Designing a minibinder against a GIY-YIG domain protein

A tyrosine on a loop, with a phenylalanine beside it, marks the site on this target, a GIY-YIG domain-containing protein from Allomuricauda. Several lysines and arginines lie nearby. The binder has 75 residues.

Target sequence: MKQHITKYRESIDQVKRKIKYDLMDYFKSMDLYKKSNDFQVLQIRDETDLDKLWYNSGFYLILTDYQVNGIDSCSLEYSNYKVIYRGHSYFTKKRVISHLANDTYNSSHSGKGVHYGVCLKMDNSGRNGININQEPYNSWGWMVIVFKMKDSDKLIREQAEVAFDEVFGRPCRSMER

Starting binder: VVVLDLDDDNLTPEEDEEQFEQVMAALEGADDEDAIFILDLMDDRYDRNPNASIALKLAVHIAKLYYERRFEEEQ

Here is the predicted structure of the unmutated complex.
Amino acid sequence: MKQHITKYRESIDQVKRKIKYDLMDYFKSMDLYKKSNDFQVLQIRDETDLDKLWYNSGFYLILTDYQVNGIDSCSLEYSNYKVIYRGHSYFTKKRVISHLANDTYNSSHSGKGVHYGVCLKMDNSGRNGININQEPYNSWGWMVIVFKMKDSDKLIREQAEVAFDEVFGRPCRSMER
Amino acid sequence: VVVLDLDDDNLTPEEDEEQFEQVMAALEGADDEDAIFILDLMDDRYDRNPNASIALKLAVHIAKLYYERRFEEEQ
Repeated sequence: MKQHITKYRESIDQVKRKIKYDLMDYFKSMDLYKKSNDFQVLQIRDETDLDKLWYNSGFYLILTDYQVNGIDSCSLEYSNYKVIYRGHSYFTKKRVISHLANDTYNSSHSGKGVHYGVCLKMDNSGRNGININQEPYNSWGWMVIVFKMKDSDKLIREQAEVAFDEVFGRPCRSMER
Repeated sequence: VVVLDLDDDNLTPEEDEEQFEQVMAALEGADDEDAIFILDLMDDRYDRNPNASIALKLAVHIAKLYYERRFEEEQ
């Protein structure tokens, strides 16, 4: 049994590295200014814009044009927006809504016994997270970039996070993968 | 009610186990989409928590695969 487990672990590691390097090449060569069915680049002003997000599995970036004082690690930019977070989900739209409009998500699920007290935070000082429906966040520019990954499993989507971080660096509000 | 905080990495293994049990109880009434979403959040949290047991990580992963398969078969 031990030799079989070692062999399977080695095979999984080889697949992970291949996925990582393929996705690194994709990220290095991609052009977000060109129209493509592979991704969305959406400016988010309100929840109507959130409804346009890709529903299915994907890898996503959250960006803001707000100049965050005292956070030097927020150096990654696209179109004058700072990339603050990267993540992945089996249901990308739902996950992004939970980050940016958590009160709306919780209102729609209030009878189901699960409540998400988590939004992305611009600082580490408290429980007040980002909410595009409330001041000051409703006056900031927001952007979401989604890379569509329909039929991907967790292994594939995790390598998107690893590949992204290796090419561009980890976004300032993201946790290490 | 389960409150999930993605930025909170300070839970003890006992607190994580209690939260997992509460989540599993809540899933009994959830549809497959909500179950998958909840378990996706728990899976991500446990992967990043140095205190989470391998048993909890596996349990969440297996539960997520079960609900994903059920959802896909209904499509």

The binder's second and third helices meet that aromatic pair, target Y90 and F91, while its first strand pairs with the target backbone from G113 to G117. All structures and effects here come from comparing computer predictions, not from measurement. Each step makes replacements in the parent, the best design so far. Replaced residues always belong to the binder, and the partners they contact belong to the target.

1. Q: What does F37K+D47Q do? Both sit in the second helix, where F37 rests against K94, R95, Y105 and Y116, and D47 forms salt bridges with K154 and R177.

A: The pair is expected to reduce affinity greatly, so the starting design remains the parent. No reliable binding pose emerges. Losing a packed ring and an acid, while adding positive charge near K94 and R95, probably suits this basic surface poorly.

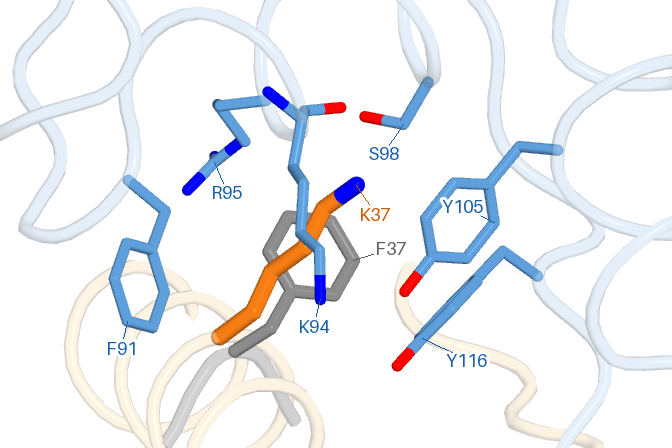
F37K is overlaid on the parent's pose near K94, R95, Y105 and Y116, with the old side chain gray, the new one orange and target residues blue. These views use one predicted model apiece and draw its polar contacts as dashes; the text goes by what most predictions agree on, which may be fewer bonds.

2. Q: How does I36K+K64R fare? I36, in the second helix, lies against Y90 and F91; K64, in the third, sits near the similarly charged R157.

A: Predicted affinity falls, and the parent stays. The model cannot place this variant with confidence. Lysine may be a poor substitute for a hydrophobic group beside two rings, and arginine would do nothing to relieve repulsion from R157.

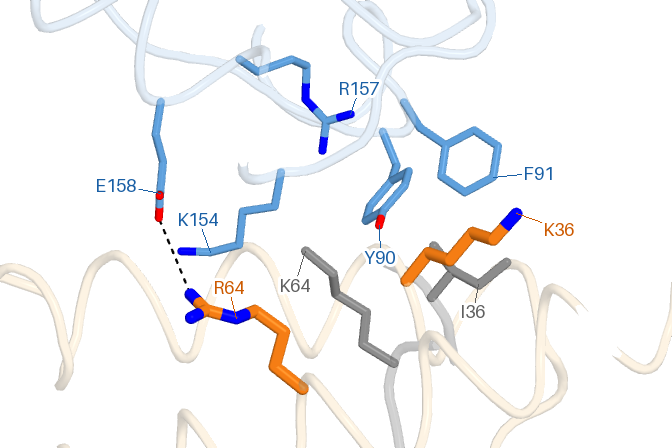
I36K+K64R is shown with target Y90, F91 and R157.

3. Q: What follows from I36F+M42A? I36 touches Y90 and F91, while M42, in the same helix, has no lasting partner.

A: Affinity is expected to stay about level, and neither replacement is kept. F36 meets the same two rings and A42 makes no steady contact, though binder D40 loses its hydrogen bond to S89. Position 36 seems to tolerate a larger hydrophobic group.

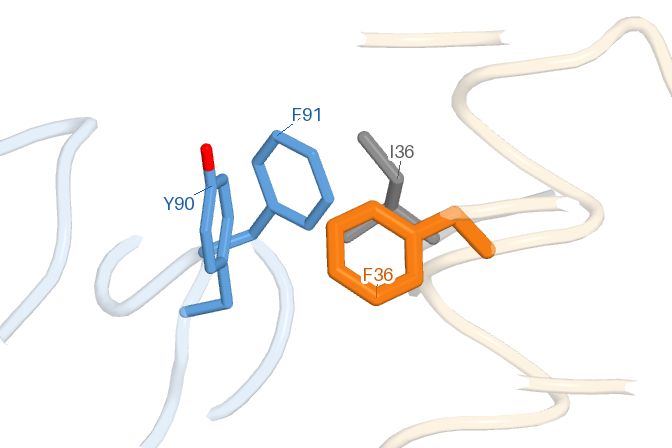
I36F appears beside target Y90 and F91.

4. Q: What happens with D40E+E68Q? D40, in the second helix, hydrogen bonds to S89, and E68, in the third, leans on Y90.

A: This step is expected to enhance affinity greatly, and it becomes the parent. E40 keeps the S89 bond, packs against S89 and Y90, and adds a hydrogen bond to the Y90 backbone and a salt bridge with R157. Q68 still touches Y90. The extra methylene of glutamate plausibly supplies the reach for these contacts, although neither replacement is tested alone.

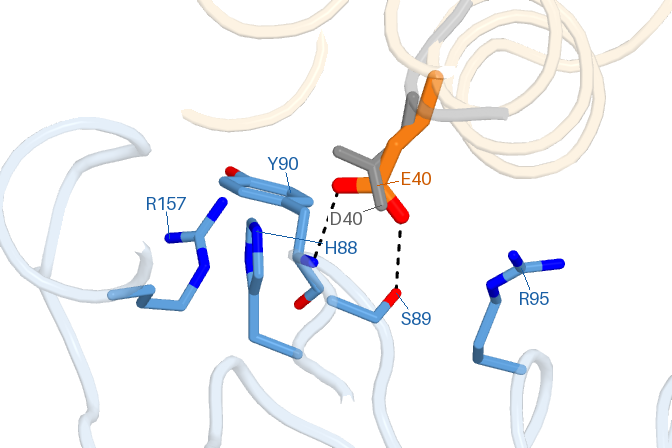
D40E is shown among target S89, Y90 and R157.

5. Q: What is the effect of L6P+F37Y? L6, in the loop after the first strand, touches C119; F37 now contacts K94, R95, S98 and Y105.

A: A reduction in affinity is expected, so both are dropped. P6 shifts to V118, while Y37 keeps much of the packing, touches Y116 and hydrogen bonds to S98. The contacts do not explain the loss well. Proline may constrain the backbone, or the added hydroxyl may fit awkwardly.

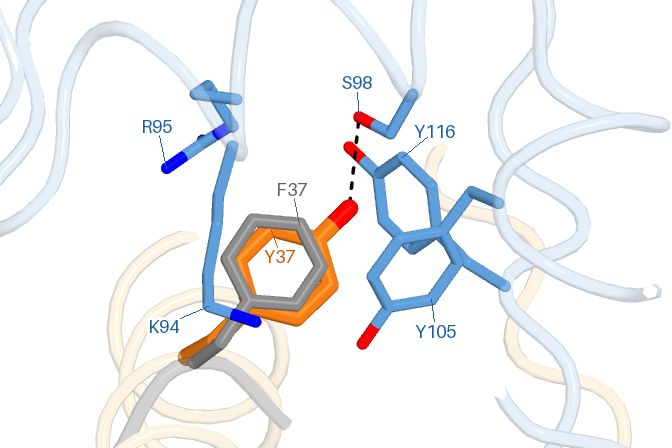
F37Y is shown with target K94, R95, S98, Y105 and Y116.

6. Q: Where does V1L+A26V+D43F lead? The terminal V1 touches G113 and H115, A26 in the first helix grazes K112 and V114, and D43 in the second forms a salt bridge with K154.

A: The trio is expected to reduce affinity and is set aside. L1 has no steady partner, V26 still only grazes the target, and F43 merely rests against K154. Binder E40 also loses its bridge to R157. The missing charge pairs are a likely cost.

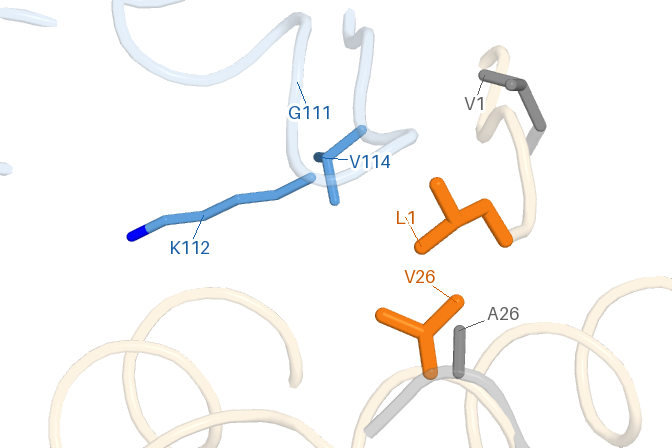
V1L+A26V is shown with target G111, K112 and V114, the old binder overlaid on the new pose.

7. Q: What comes of V3Y+E33Y? V3, in the strand, brushes H115 and G117. E33, in the second helix, hydrogen bonds to Y55, forms a salt bridge with K94 and packs against both and F91.

A: Modelled affinity drops, leaving the parent in place. Y3 gains contact with H115, G117 and R127. Y33 preserves the packing but loses both polar interactions, which probably matter more than the added surface.

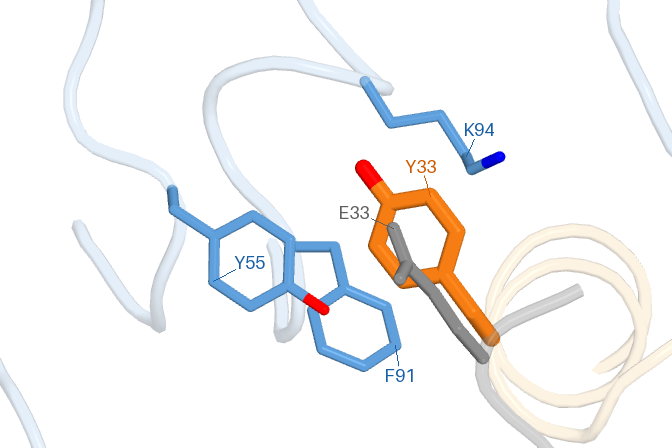
E33Y appears with target Y55, F91 and K94.

8. Q: How about L4V+L6E? L4, in the strand, touches V114 and makes backbone hydrogen bonds with H115 and G117; L6 touches C119.

A: Little change in affinity is expected, and the parent stands. V4 loses V114 but retains the backbone bonds. E6 keeps C119, hydrogen bonds to Y85 and forms a salt bridge with R95. Gains and losses may cancel, or the strand pairing may matter more than these side chains.

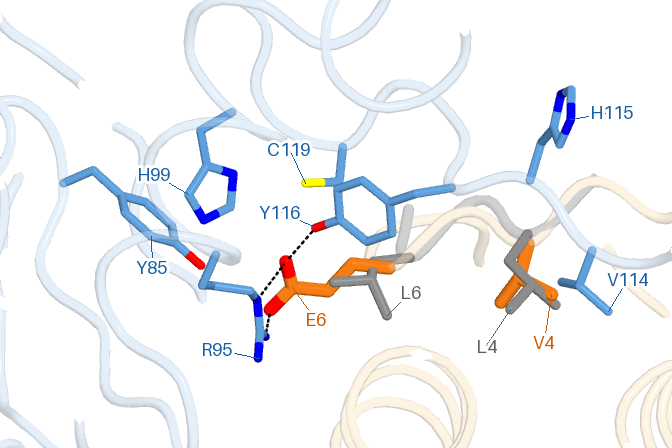
L4V+L6E is shown with target Y85, R95, V114, H115 and C119.

9. Q: What does P13A+Q19E change? Both positions lie in the first helix, without steady target contact.

A: Predicted affinity is essentially unchanged, and neither is carried forward. The new residues also lack partners, which likely explains the indifference.

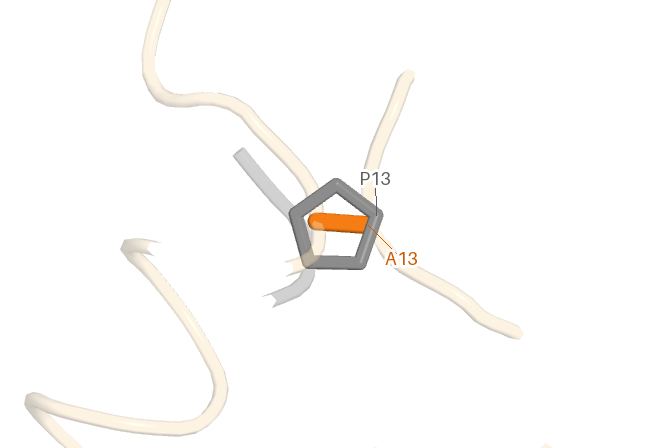
P13A is shown with no target residue close enough to draw.

10. Q: What results from V1I+L6I+A26R? V1 contacts G113 and H115, L6 contacts C119, and A26 only skims K112 and V114.

A: The parent is retained, with affinity expected to be similar. I1 keeps H115 and I6 keeps C119. R26 reaches G113 and V114 and hydrogen bonds to the G113 backbone. Its positive charge near K112 may offset the extra contact.

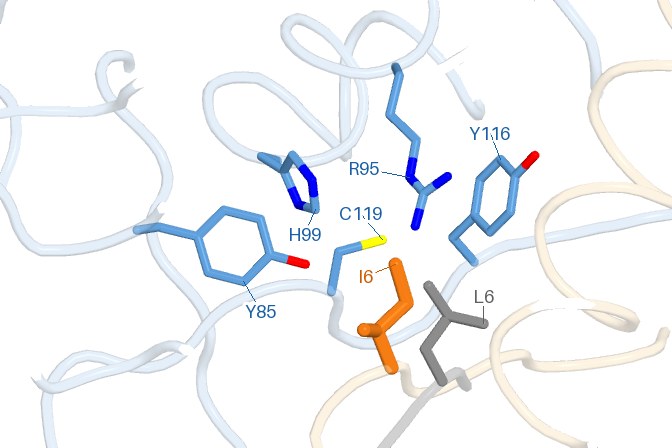
L6I is shown with target Y85, R95, Y116 and C119.

11. Q: How does E28D+Q68R+E72K compare? E28, in the first helix, has no steady partner. In the third, Q68 rests on Y90 and E72 hydrogen bonds to it.

A: These replacements are expected to reduce affinity and are discarded. D28 remains without a partner and R68 still touches Y90, but K72 hardly reaches it. Binder E40 also loses S89. Lost hydrogen bonds and added positive charge are both plausible causes.

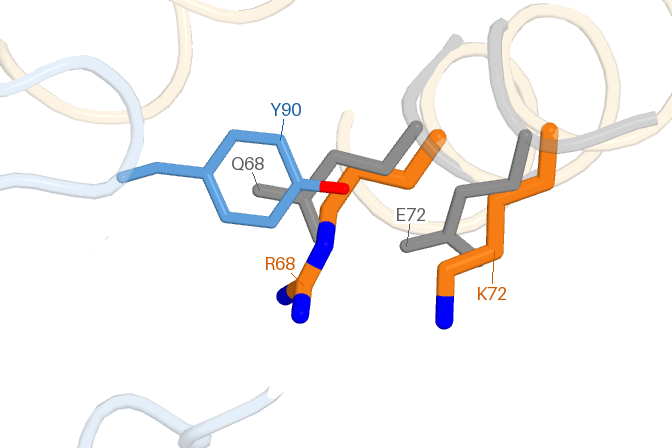
Q68R+E72K appears beside target Y90.

12. Q: What about F37Q+I38V+R48E, all in the second helix? F37 contacts K94, R95, S98 and Y105, I38 touches V114, and R48 has no regular partner.

A: Lower affinity is predicted, so the parent stays. Q37 hydrogen bonds to Y105 and the backbone of K94 and R95, V38 keeps V114, and E48 finds no partner. Binder E33 loses its bridge to K94. The new polar bonds apparently cannot make up for the ring's packing.

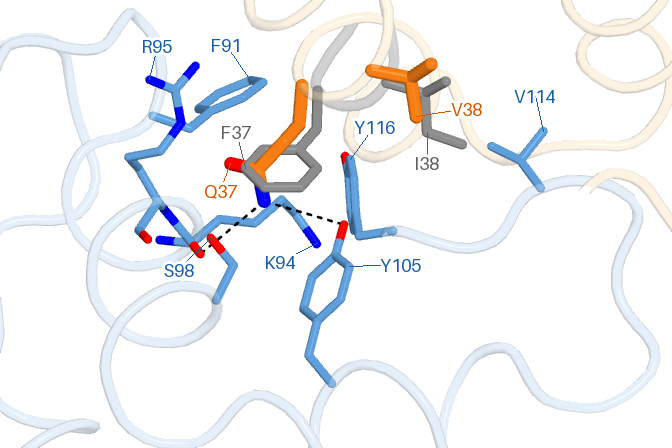
F37Q+I38V is shown with target K94, R95, Y105, V114 and Y116.

13. Q: What does F37E+E40K bring? F37 nestles against K94, R95, S98 and Y105, while E40 engages S89, Y90 and R157.

A: Affinity is expected to fall sharply, and the variant is dropped. It has no dependable pose. Position 37 loses its ring, and lysine at 40 would probably turn attraction to R157 into repulsion.

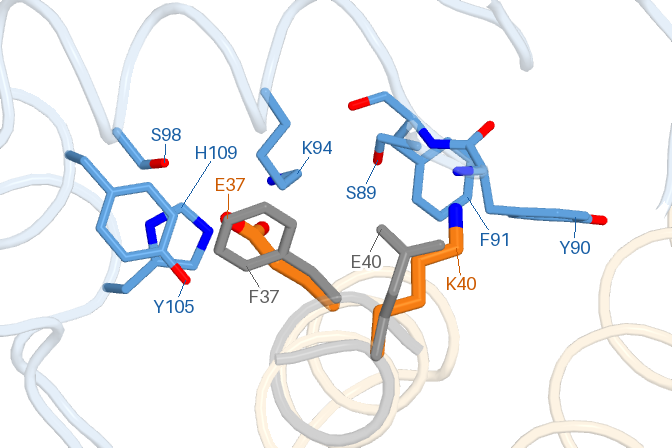
F37E+E40K is overlaid on the parent's pose near target S89, Y90, K94 and Y105.

14. Q: How does D34E+F37I+R48V turn out? D34, in the second helix, forms a salt bridge with K94 and a hydrogen bond with H109. F37 has the same four partners, and R48 has none.

A: The combination is expected to reduce affinity and is not kept. E34 bonds to H109 and Y116 but loses K94. I37 touches F91, K94 and Y116, giving up R95, S98 and Y105, and V48 makes no steady contact. Shape seems important here, since charge at 34 and hydrophobicity at 37 are both conserved.

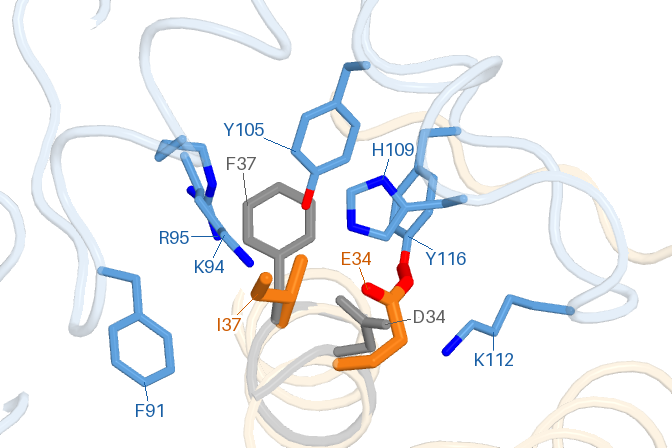
D34E+F37I is shown with target F91, K94, R95, Y105, H109 and Y116.

15. Q: What follows from E33I+E72Q? E33 makes polar contacts with Y55 and K94 and touches F91; E72 hydrogen bonds to Y90.

A: Computed affinity declines, and the parent holds. Q72 preserves its bond, whereas I33 only packs against F91 and K94. As in step 7, losing the polar contacts at 33 is the likely cost.

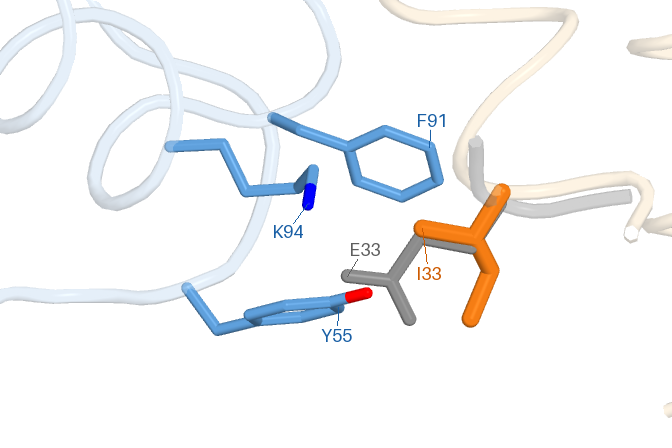
E33I appears with target Y55, F91 and K94.

16. Q: What is the effect of V3T+A26I+I36L? V3 brushes H115 and G117, A26 grazes K112 and V114, and I36 lies against Y90 and F91.

A: A large enhancement of affinity is expected, making this the new parent. T3 only skims H115, I26 packs against G111 and V114, and L36 keeps both rings. Binder L6 gains a backbone bond with G117, and binder D31 one with S110. Isoleucine may fill a gap and settle the neighbouring loop, but the three contributions cannot be separated.

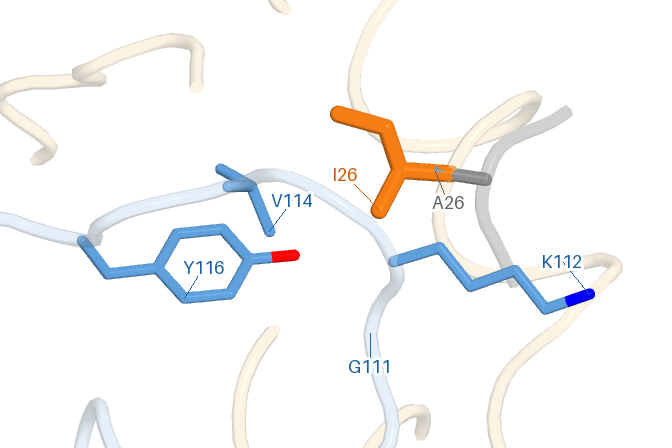
A26I is shown with target G111, K112, V114 and Y116.

17. Q: What does D34S+R48K do? D34 now forms a salt bridge with K94, touches H109 and hydrogen bonds to S110; R48 lightly contacts E176 and R177.

A: This pair is expected to reduce affinity greatly, so the parent remains. S34 scarcely reaches K94, and the backbone bonds gained in step 16 disappear. K48 forms a salt bridge with E176, which probably cannot repay the loss of the aspartate's network.

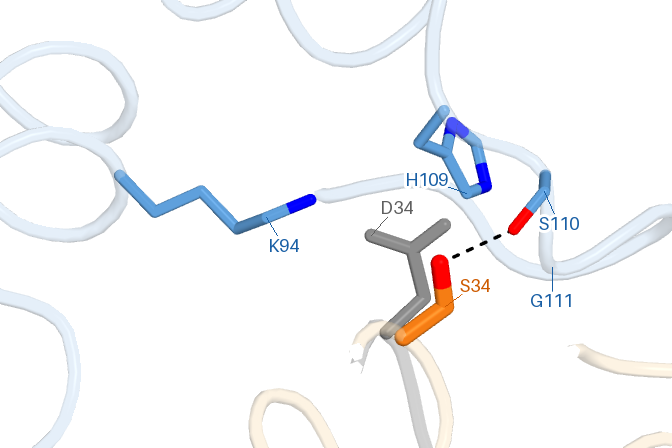
D34S is shown with target K94, H109, S110 and G111.

The best design is that of step 16, carrying V3T+A26I+I36L+D40E+E68Q. Its interface is modelled with confidence, and its predicted affinity is far above that of the start.

Final binder: VVTLDLDDDNLTPEEDEEQFEQVMAILEGADDEDALFILELMDDRYDRNPNASIALKLAVHIAKLYYQRRFEEEQ

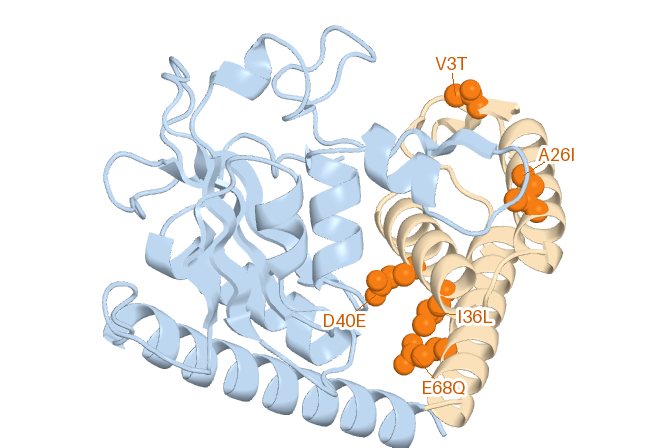
The final complex shows the target in pale blue and the binder in pale orange, with side chains that differ from the start as orange spheres.

What does this target want? Since replacements are always tested in groups, preferences at single positions are inferences. The predictions favor a binder helix with phenylalanine at 37, against target K94, R95 and Y105, and a hydrophobic residue such as leucine at 36, against Y90 and F91. Around these they favor acids: E33 for target Y55 and K94, D34 for K94 and S110, E40 for S89, Y90 and R157, and aspartates at 43 and 47 for K154.

At the edges, the favored design has isoleucine at 26 against target G111 and V114, a hydrogen bond from 72 to Y90, and a strand paired with the backbone from G113 to G117. The predictions argue against replacing F37, removing the acids at 33, 34 or 43, and putting lysine at 36 or 40 on this already basic face.